# Reshaping a minibinder against FlgA

A phenylalanine on a strand of FlgA offers a binder a flat, water-avoiding ring to lean on, with positively charged side chains nearby. FlgA is the flagellar basal body P-ring formation chaperone, here from Campylobacter, and its partner is a helical minibinder of 66 residues. None of these binders has been made or assayed, so every structure and outcome is a prediction.

The target sequence, possibly one domain of the protein: MRKICFVFLFLWQILEAGNLDLVKAALTKEYQNNFPQIAIKQVDLKITSLPRDFEQFEFLRIANGKFNKSQGFLRAEFKTPQNISKNVFFRYFIRANLEVLRSTRAIKRGDRIGAFDYKIVMMDFDKVPSNALSKEDLNNLLAKNNISKNTILRQNMFKTTAIIKRNDQVIGVLK

The starting binder: MKTFKEKLKEVSEKIKKNGLSDDEIEDLFEELKEDIFDNYPDDEEAQEFLVDRFDYDDFLEVLKSQ

Predicted complex (target, then binder):
């Protein structure tokens, strides 16, 4: 590709609706798949310099990471116009909120959690405990100990009425 | 397993000792980036290398300074 096109590449980079937006959209989708109740506010990508002909690449996918923290690193996979595989590495950051359950009253040891014991609140994704309880997991849960009003409910605060061999799995918070 | 710094030193020495062509050095650079991404996911310095040292000419300068 001739270097005379640098002026046009500058203008393209100013308009950057292309491949960076595709990478951000793919990252957003990974988080929505991992955390169905996530509300993503912002997605940022960092790299010191893009490849010379980056906007001419065909975006394929991002590499599977866990995508369970508010920042990390990803590999974006492309094909060049010459049909050659090309990988580009980014640092990423997200700002997001996630649904959690907060007690609206004290819950006594041995009590079954019911719909009037909590409300759904949005919490900064970075501050959500890894074992935060999801509303989908509320069936047949008994409090192990007393729980104060205004407590973010966590899975380890409860047990089931049957023998269940579950890990600390919270829908929308853990992978 | 080698640390990130040991891996970088290994690649640098391989380039210096073997008199590799520019194409061979570029191939090693691309292989190094993939290896760092796959094998050092929790090493922040290694992962920052991927996003800070993307420019091939900057990589060559680092190799020459070692």
């Amino acid at each position: 590709m001739r270097k005379i096109c640098f002026v046009f590449l500058f203008l393209w980079q100013i308009l950057e609706a292309g491949n960076l937006d595709l990478v951000k959209a793919a990252l957003t989708k990974e988080y929505q798949n991992n955390f169905p109740q996530i509300a993503i506010k912002q997605v940022d990508l960092k790299i010191t310099s893009l490849p010379r002909d980056f906007e001419q690449f065909e975006f394929l996918r991002i590499a599977n990471g866990k995508f369970n923290k508010s920042q990390g690193f990803l590999r974006a996979e492309f094909k060049t116009p010459q049909n050659i595989s090309k990988n580009v590495f980014f640092r990423y950051f997200i700002r997001a909120n996630l649904e959690v359950l907060r007690s609206t009253r004290a819950i006594k040891r041995g009590d079954r959690i019911g719909a009037f014991d909590y409300k759904i609140v949005m919490m900064d994704f970075d501050k959500v405990p890894s074992n935060a309880l999801s509303k989908e997991d509320l069936n047949n849960l008994l409090a192990k100990n007393n729980i104060s009003k205004n407590t973010i409910l966590r899975q380890n605060m409860f047990k089931t009425t049957a023998i269940i061999k579950r890990n600390d799995q919270v829908i929308g918070v853990l992978k | 397993m080698k640390t990130f710094k040991e891996k970088l030193k290994e690649v640098s020495e391989k380039i210096k000792k073997n008199g590799l062509s520019d194409d061979e050095i570029e191939d090693l650079f691309e292989e190094l980036k993939e290896d760092i991404f796959d094998n050092y996911p929790d090493d922040e310095e290694a992962q920052e290398f991927l996003v800070d040292r993307f420019d091939y000419d900057d990589f060559l300068e680092v190799l020459k300074s070692q």

That ring is the target's Phe89. The binder's Lys33 and Phe37, on helix 2, and Leu50 and Val51, on helix 3, rest against it. Binder Glu34 and Asp38 pair with target Arg75, and binder Glu44 and Glu48 with target Arg91.

Every change is made in the binder. Each variant is built from, and compared with, the best design so far, called the incumbent.

## The aromatic patch and its arginines

The first variant changes lysine 33 to alanine, leucine 50 to valine and phenylalanine 54 to glutamine. Its predicted hold on the target is looser. Both shortened side chains still meet the target's Phe89, and Gln54, in a loop, only grazes target Thr48. Thinner cover over the ring may be the cost, but the contacts single out no culprit.

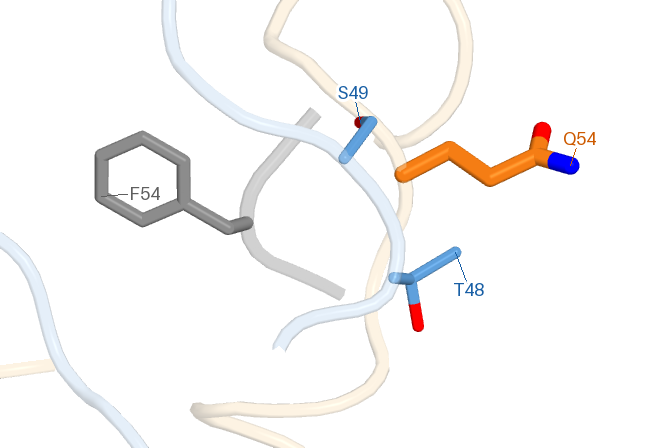
Phenylalanine 54 to glutamine near target Thr48 and Ser49, with the old side chain gray, the new one orange and the target blue. Dashes in these pictures mark polar contacts in a single prediction; the text goes by what most predictions agree on, which may be fewer bonds.

With aspartate 38 to asparagine, glutamate 44 to alanine and phenylalanine 54 to methionine, modelled binding moves downward. The pose shifts, and the salt bridges from positions 38 and 44 to the target's Arg75 and Arg91 disappear. Met54 finds no steady partner. Removing negative charge opposite two arginines is the likely explanation.

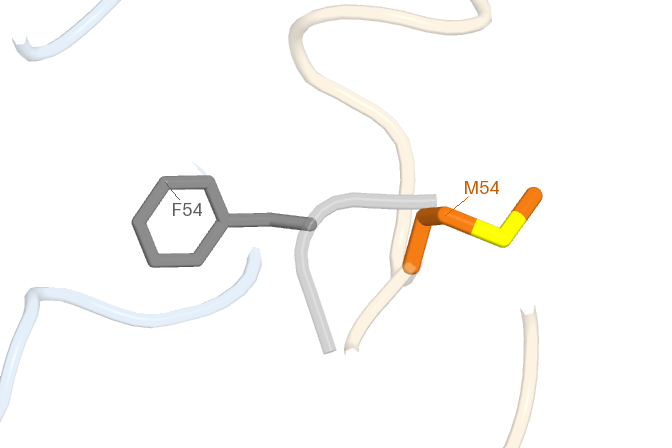
Phenylalanine 54 to methionine, with no target residue close enough to draw.

For glutamate 44 to aspartate, valine 51 to phenylalanine and phenylalanine 54 to leucine, the computed call is strongly unfavorable. The variant has no reliable docking position. In the incumbent, Val51 nestles among the target's Phe73, Phe89, Phe90 and Arg91, where a ring may not fit. The shorter Asp44 could also fall short of Arg91.

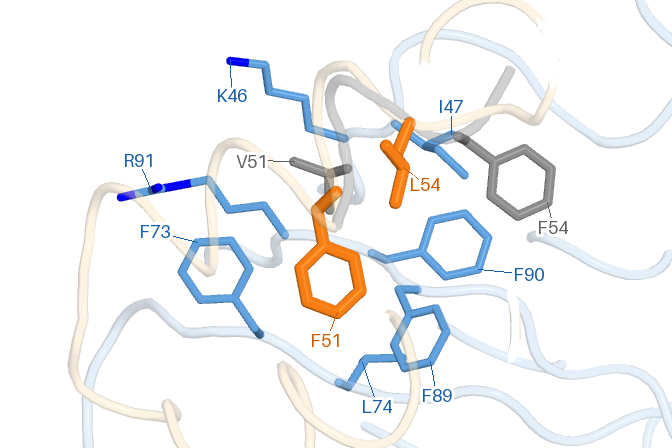
Valine 51 to phenylalanine and phenylalanine 54 to leucine, overlaid near target Phe73, Phe89, Phe90 and Arg91.

The variant with glutamate 30 to aspartate, phenylalanine 37 to tyrosine and glutamate 48 to tyrosine is predicted to be by far the weaker binder. Its placement is uncertain. Phe37 ordinarily lies against the target's Ala63, Leu74, Arg75 and Phe89, where an added hydroxyl might be buried without a partner. Tyr48 also cannot keep the salt bridge to target Arg91.

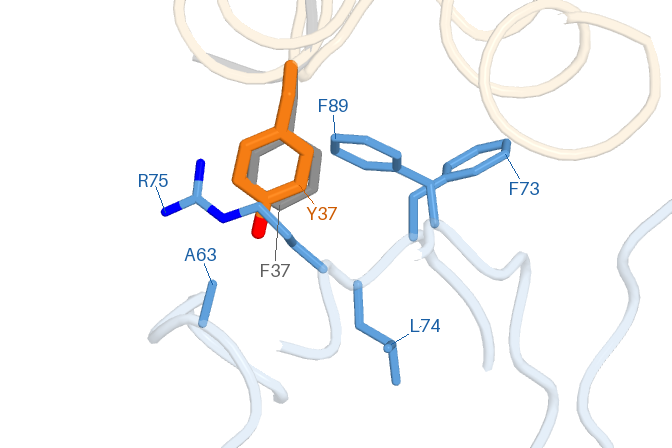
Phenylalanine 37 to tyrosine, overlaid near target Ala63, Leu74, Arg75 and Phe89.

## Helix 2 and the strands opposite

Given glutamate 30 to glutamine and glutamate 34 to tyrosine, the binder is expected to underperform the incumbent badly. No convincing complex emerges. Glu30 only brushes the target's Lys86, but Glu34 pairs with Arg75 and hydrogen-bonds to Asn87, a job that probably suits a bulky, uncharged ring poorly.

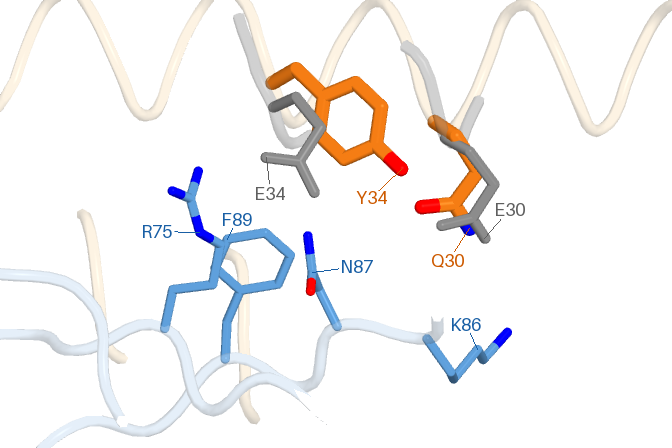
Glutamate 34 to tyrosine and glutamate 30 to glutamine, overlaid near target Arg75, Lys86 and Asn87.

Think of glutamate 34 to glutamine, aspartate 38 to arginine and glutamine 47 to isoleucine as a large predicted downgrade. The binder finds no settled position. Both acids facing the target's Arg75 are gone, and Arg38 may repel it. Any effect of Ile47, replacing a contact with target Phe73, cannot be separated out.

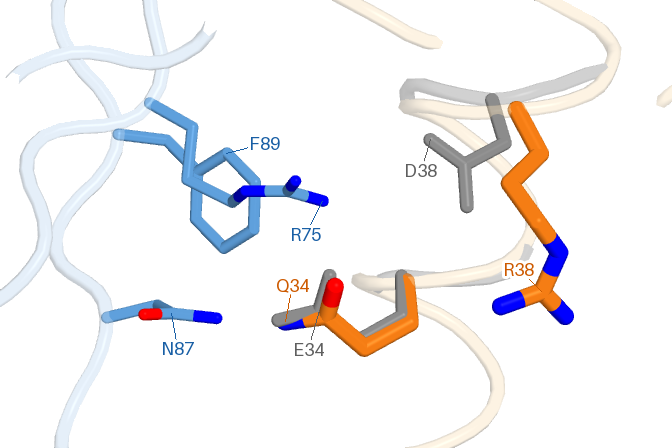
Glutamate 34 to glutamine and aspartate 38 to arginine, overlaid near target Arg75 and Asn87.

Next come glycine 19 to asparagine, lysine 33 to alanine and glutamate 34 to aspartate. The predicted hold is tighter, and this variant becomes the incumbent. Asp34 keeps the bonds to the target's Arg75 and Asn87, Ala33 still meets Phe89, and Asn19 stays off the interface. Binder Glu26 gains a salt bridge to target Lys86, and Val51 reaches target Ile47. Shorter side chains may let helix 2 seat better, though no change is isolated.

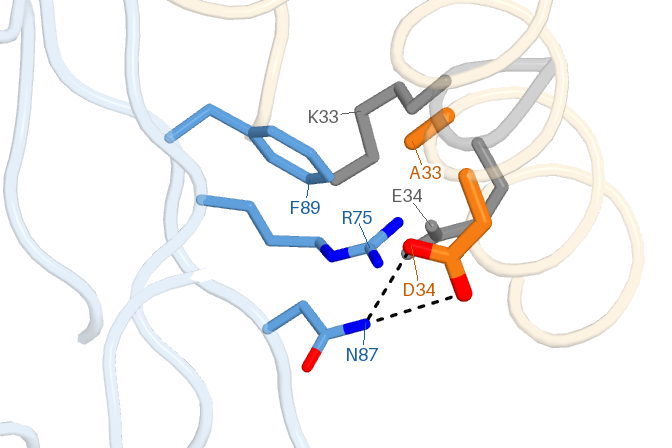
Glutamate 34 to aspartate and lysine 33 to alanine, beside target Arg75, Asn87 and Phe89.

After phenylalanine 29 to leucine, glutamate 30 to glutamine and aspartate 52 to leucine, modelled binding falls. In a shifted pose, position 30 trades the incumbent's salt bridge with target Lys86 for contact with Phe89. Leu52 loses the hydrogen bond to target Thr48, and the bridges from binder Glu26 and Glu44 break. Position 29 has no steady target contact, so any effect there is probably indirect.

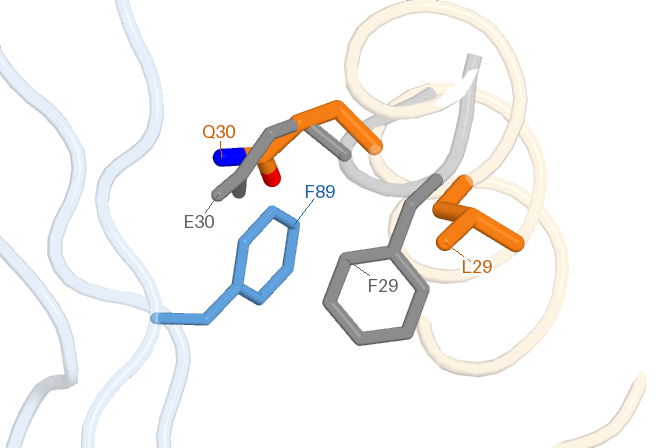
Glutamate 30 to glutamine and phenylalanine 29 to leucine, near target Phe89.

The computed verdict on aspartate 34 to valine, phenylalanine 37 to glutamine and leucine 50 to isoleucine is heavily unfavorable. No dependable pose remains. The changes plausibly invert the chemistry this surface needs, putting a greasy group by the target's Arg75 and Asn87 and a polar one against Leu74 and Phe89.

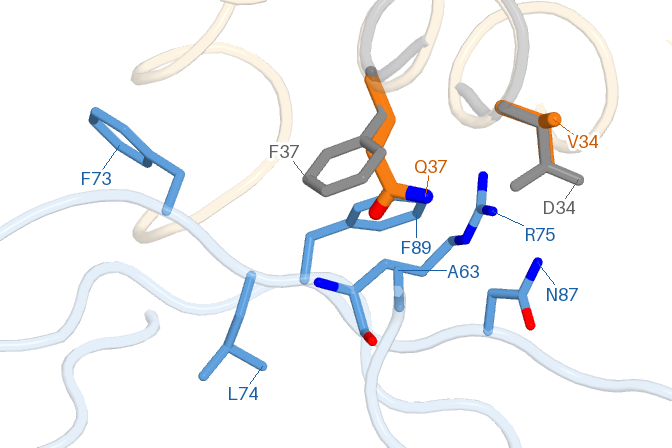
Phenylalanine 37 to glutamine and aspartate 34 to valine, overlaid near target Leu74, Arg75, Asn87 and Phe89.

Built with alanine 33 to phenylalanine and glutamine 47 to asparagine, the next variant is a much weaker binder in the model. It cannot be placed with confidence. A rigid ring at 33 may crowd the target's Phe89, while the shorter Asn47 may no longer reach Phe73.

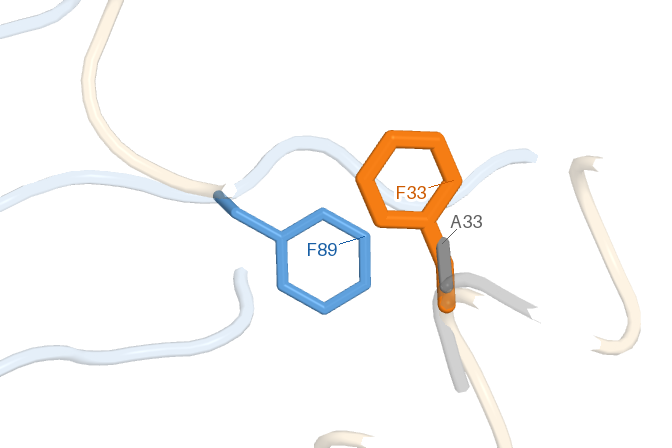
Alanine 33 to phenylalanine, overlaid near target Phe89.

With glutamate 30 to glutamine and aspartate 34 to asparagine, the binder is expected to outbind the incumbent, and it takes over. Gln30 lies along the target's Lys86 and hydrogen-bonds to the backbone of Asn87. Asn34 hydrogen-bonds to Arg75 and Asn87. Well-placed amides can apparently replace two salt bridges, perhaps because they cost less to strip of water. Gln30 also appears in two poorer variants, so its companions evidently matter.

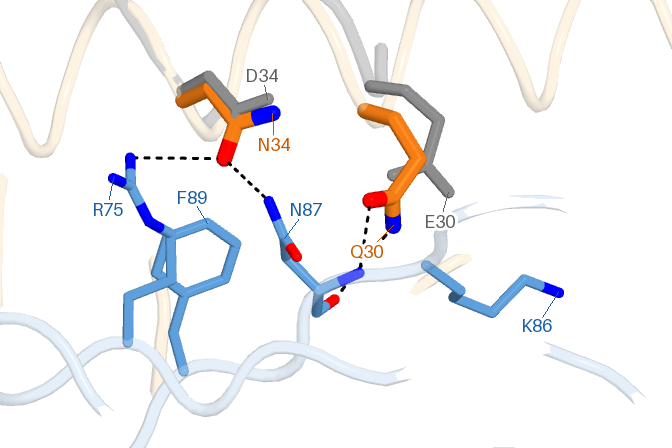
Aspartate 34 to asparagine and glutamate 30 to glutamine, beside target Arg75, Lys86 and Asn87.

Glutamine 30 to glutamate, asparagine 34 to arginine and leucine 50 to arginine amount to a steep predicted downgrade. The complex is no longer well defined. Arg34 would face the target's like-charged Arg75, and Arg50 replaces a hydrophobic contact with Phe89. These seem likelier causes than Glu30, which earlier incumbents carry.

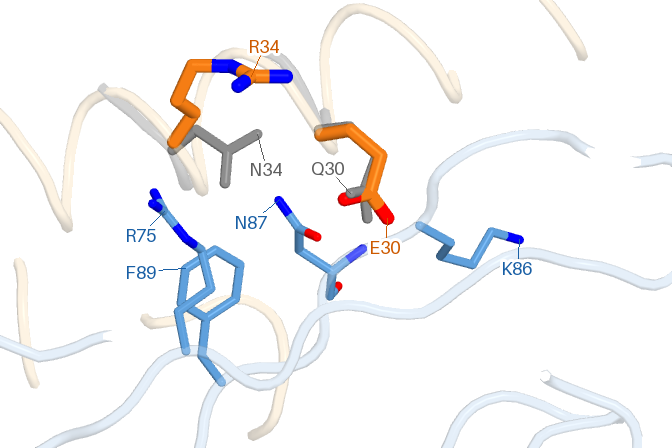
Asparagine 34 to arginine and glutamine 30 to glutamate, overlaid near target Arg75, Lys86 and Asn87.

Consider glutamate 26 to alanine, phenylalanine 37 to tryptophan and aspartate 55 to glycine. The predicted hold is far looser, with no trustworthy pose. Tryptophan may overfill the space among the target's Phe73, Leu74, Arg75 and Phe89. The other changes remove side chains that bond to target Lys86 and Ser49.

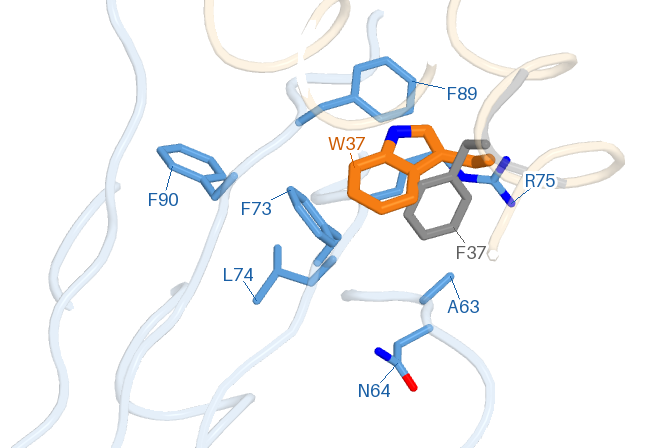
Phenylalanine 37 to tryptophan, overlaid near target Phe73, Leu74, Arg75 and Phe89.

## The loop after helix 3 and the rim

With alanine 33 to glycine, glutamine 47 to methionine and aspartate 55 to tyrosine, modelled binding moves neither up nor down, and the incumbent stays. Gly33 almost loses the target's Phe89, while Met47 keeps the contact with Phe73. Tyr55 leaves target Ser49 to lie against Val88 and Phe89 and bond to the backbone of Asn87. Gains and losses may cancel.

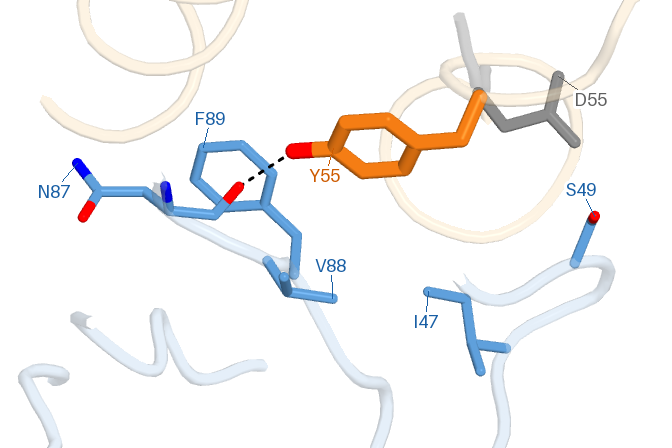
Aspartate 55 to tyrosine, near target Ser49, Asn87, Val88 and Phe89.

For aspartate 22 to glutamate, arginine 53 to tyrosine and phenylalanine 54 to glutamine, the computed call is favorable, and all three carry forward. Where Phe54 has no steady partner, Gln54 rests on the target's Pro51 and hydrogen-bonds to the backbone of Phe89. Glu22 only skims target Arg52, Tyr53 makes no lasting contact, and binder Val51 loses its hold on Thr48 and Phe89. The new bond is a plausible contributor, though Gln54 does not form it in the first variant.

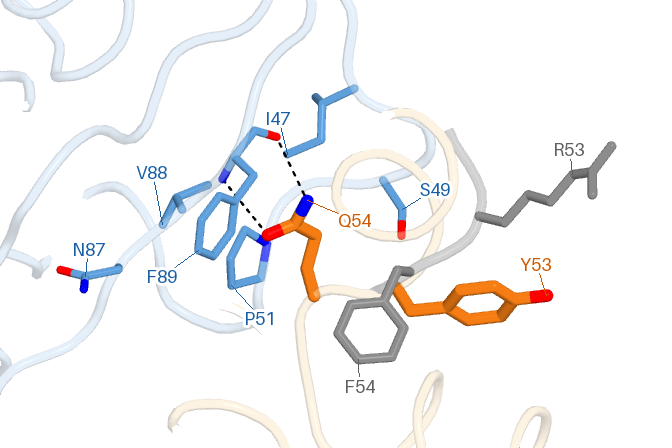
Phenylalanine 54 to glutamine and arginine 53 to tyrosine, near target Pro51 and Phe89.

The variant with aspartate 27 to lysine, glutamine 47 to methionine and aspartate 52 to lysine is predicted to be neither stronger nor weaker, and is set aside. Lys27 stays off the target, Met47 meets its Phe73, and Lys52 leans on its Thr48 in place of a hydrogen bond. That bond seems dispensable here.

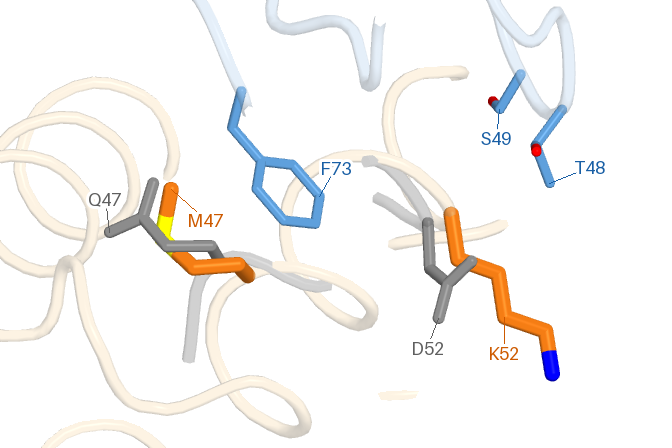
Aspartate 52 to lysine and glutamine 47 to methionine, beside target Thr48, Ser49 and Phe73.

Carrying asparagine 34 to aspartate and serine 65 to lysine, the binder is expected to track the incumbent closely, so neither is kept. Asp34 retains the bond to the target's Asn87 and restores the salt bridge to Arg75, while Lys65, on helix 4, has no steady contact. Short, polar shape may matter more than negative charge at 34.

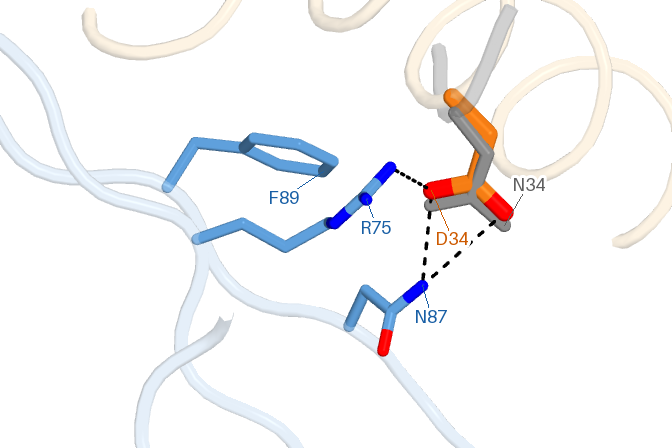
Asparagine 34 to aspartate, beside target Arg75, Asn87 and Phe89.

Think of glutamate 26 to aspartate, glutamine 47 to methionine and aspartate 55 to asparagine as neutral for predicted binding, leaving the incumbent in place. Asp26 still pairs with the target's Lys86, and Met47 again meets Phe73. Asn55 adds hydrogen bonds to target Ser49 and Leu50, but these bring no evident benefit.

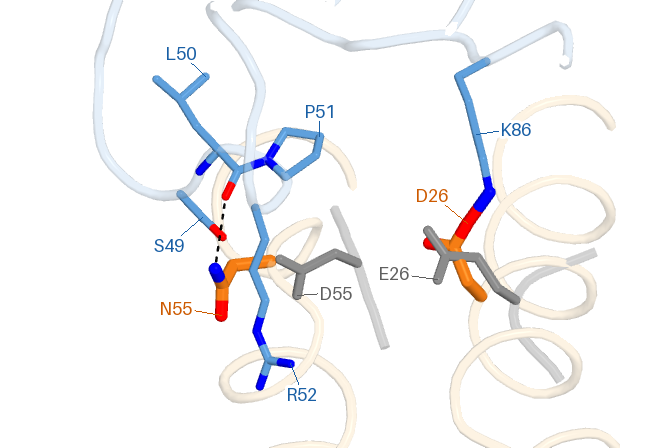
Aspartate 55 to asparagine and glutamate 26 to aspartate, near target Ser49, Leu50 and Lys86.

## The interface as a whole

The best design carries Asn19, Glu22, Gln30, Ala33, Asn34, Tyr53 and Gln54. It is predicted to bind far better than the start, with a confidently modelled interface.

Its sequence: MKTFKEKLKEVSEKIKKNNLSEDEIEDLFQELANDIFDNYPDDEEAQEFLVDYQDYDDFLEVLKSQ

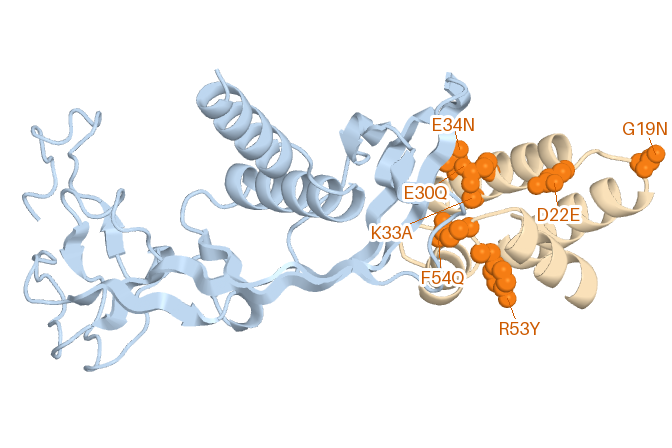
The final complex, with the target pale blue, the binder pale orange and side chains that differ from the start as orange spheres.

The predictions favor a snug hydrophobic center, with binder Ala33, Phe37, Leu50 and Val51 covering the target's Phe73, Leu74, Phe89 and Phe90. Glutamine or methionine serves at 47. Around that center, they favor acids at 26, 38, 44 and 48, facing the target's Lys86, Arg75 and Arg91. Asparagine or aspartate suits 34, and glutamines at 30 and 54 can bond to the target's backbone. Positions 52 and 55 appear more forgiving.

They disfavor large rings at 33, 34 and 51, replacing Phe37, and arginine at 34, 38 or 50. Each of these is seen only alongside other changes, so the pattern is firmer than any single rule.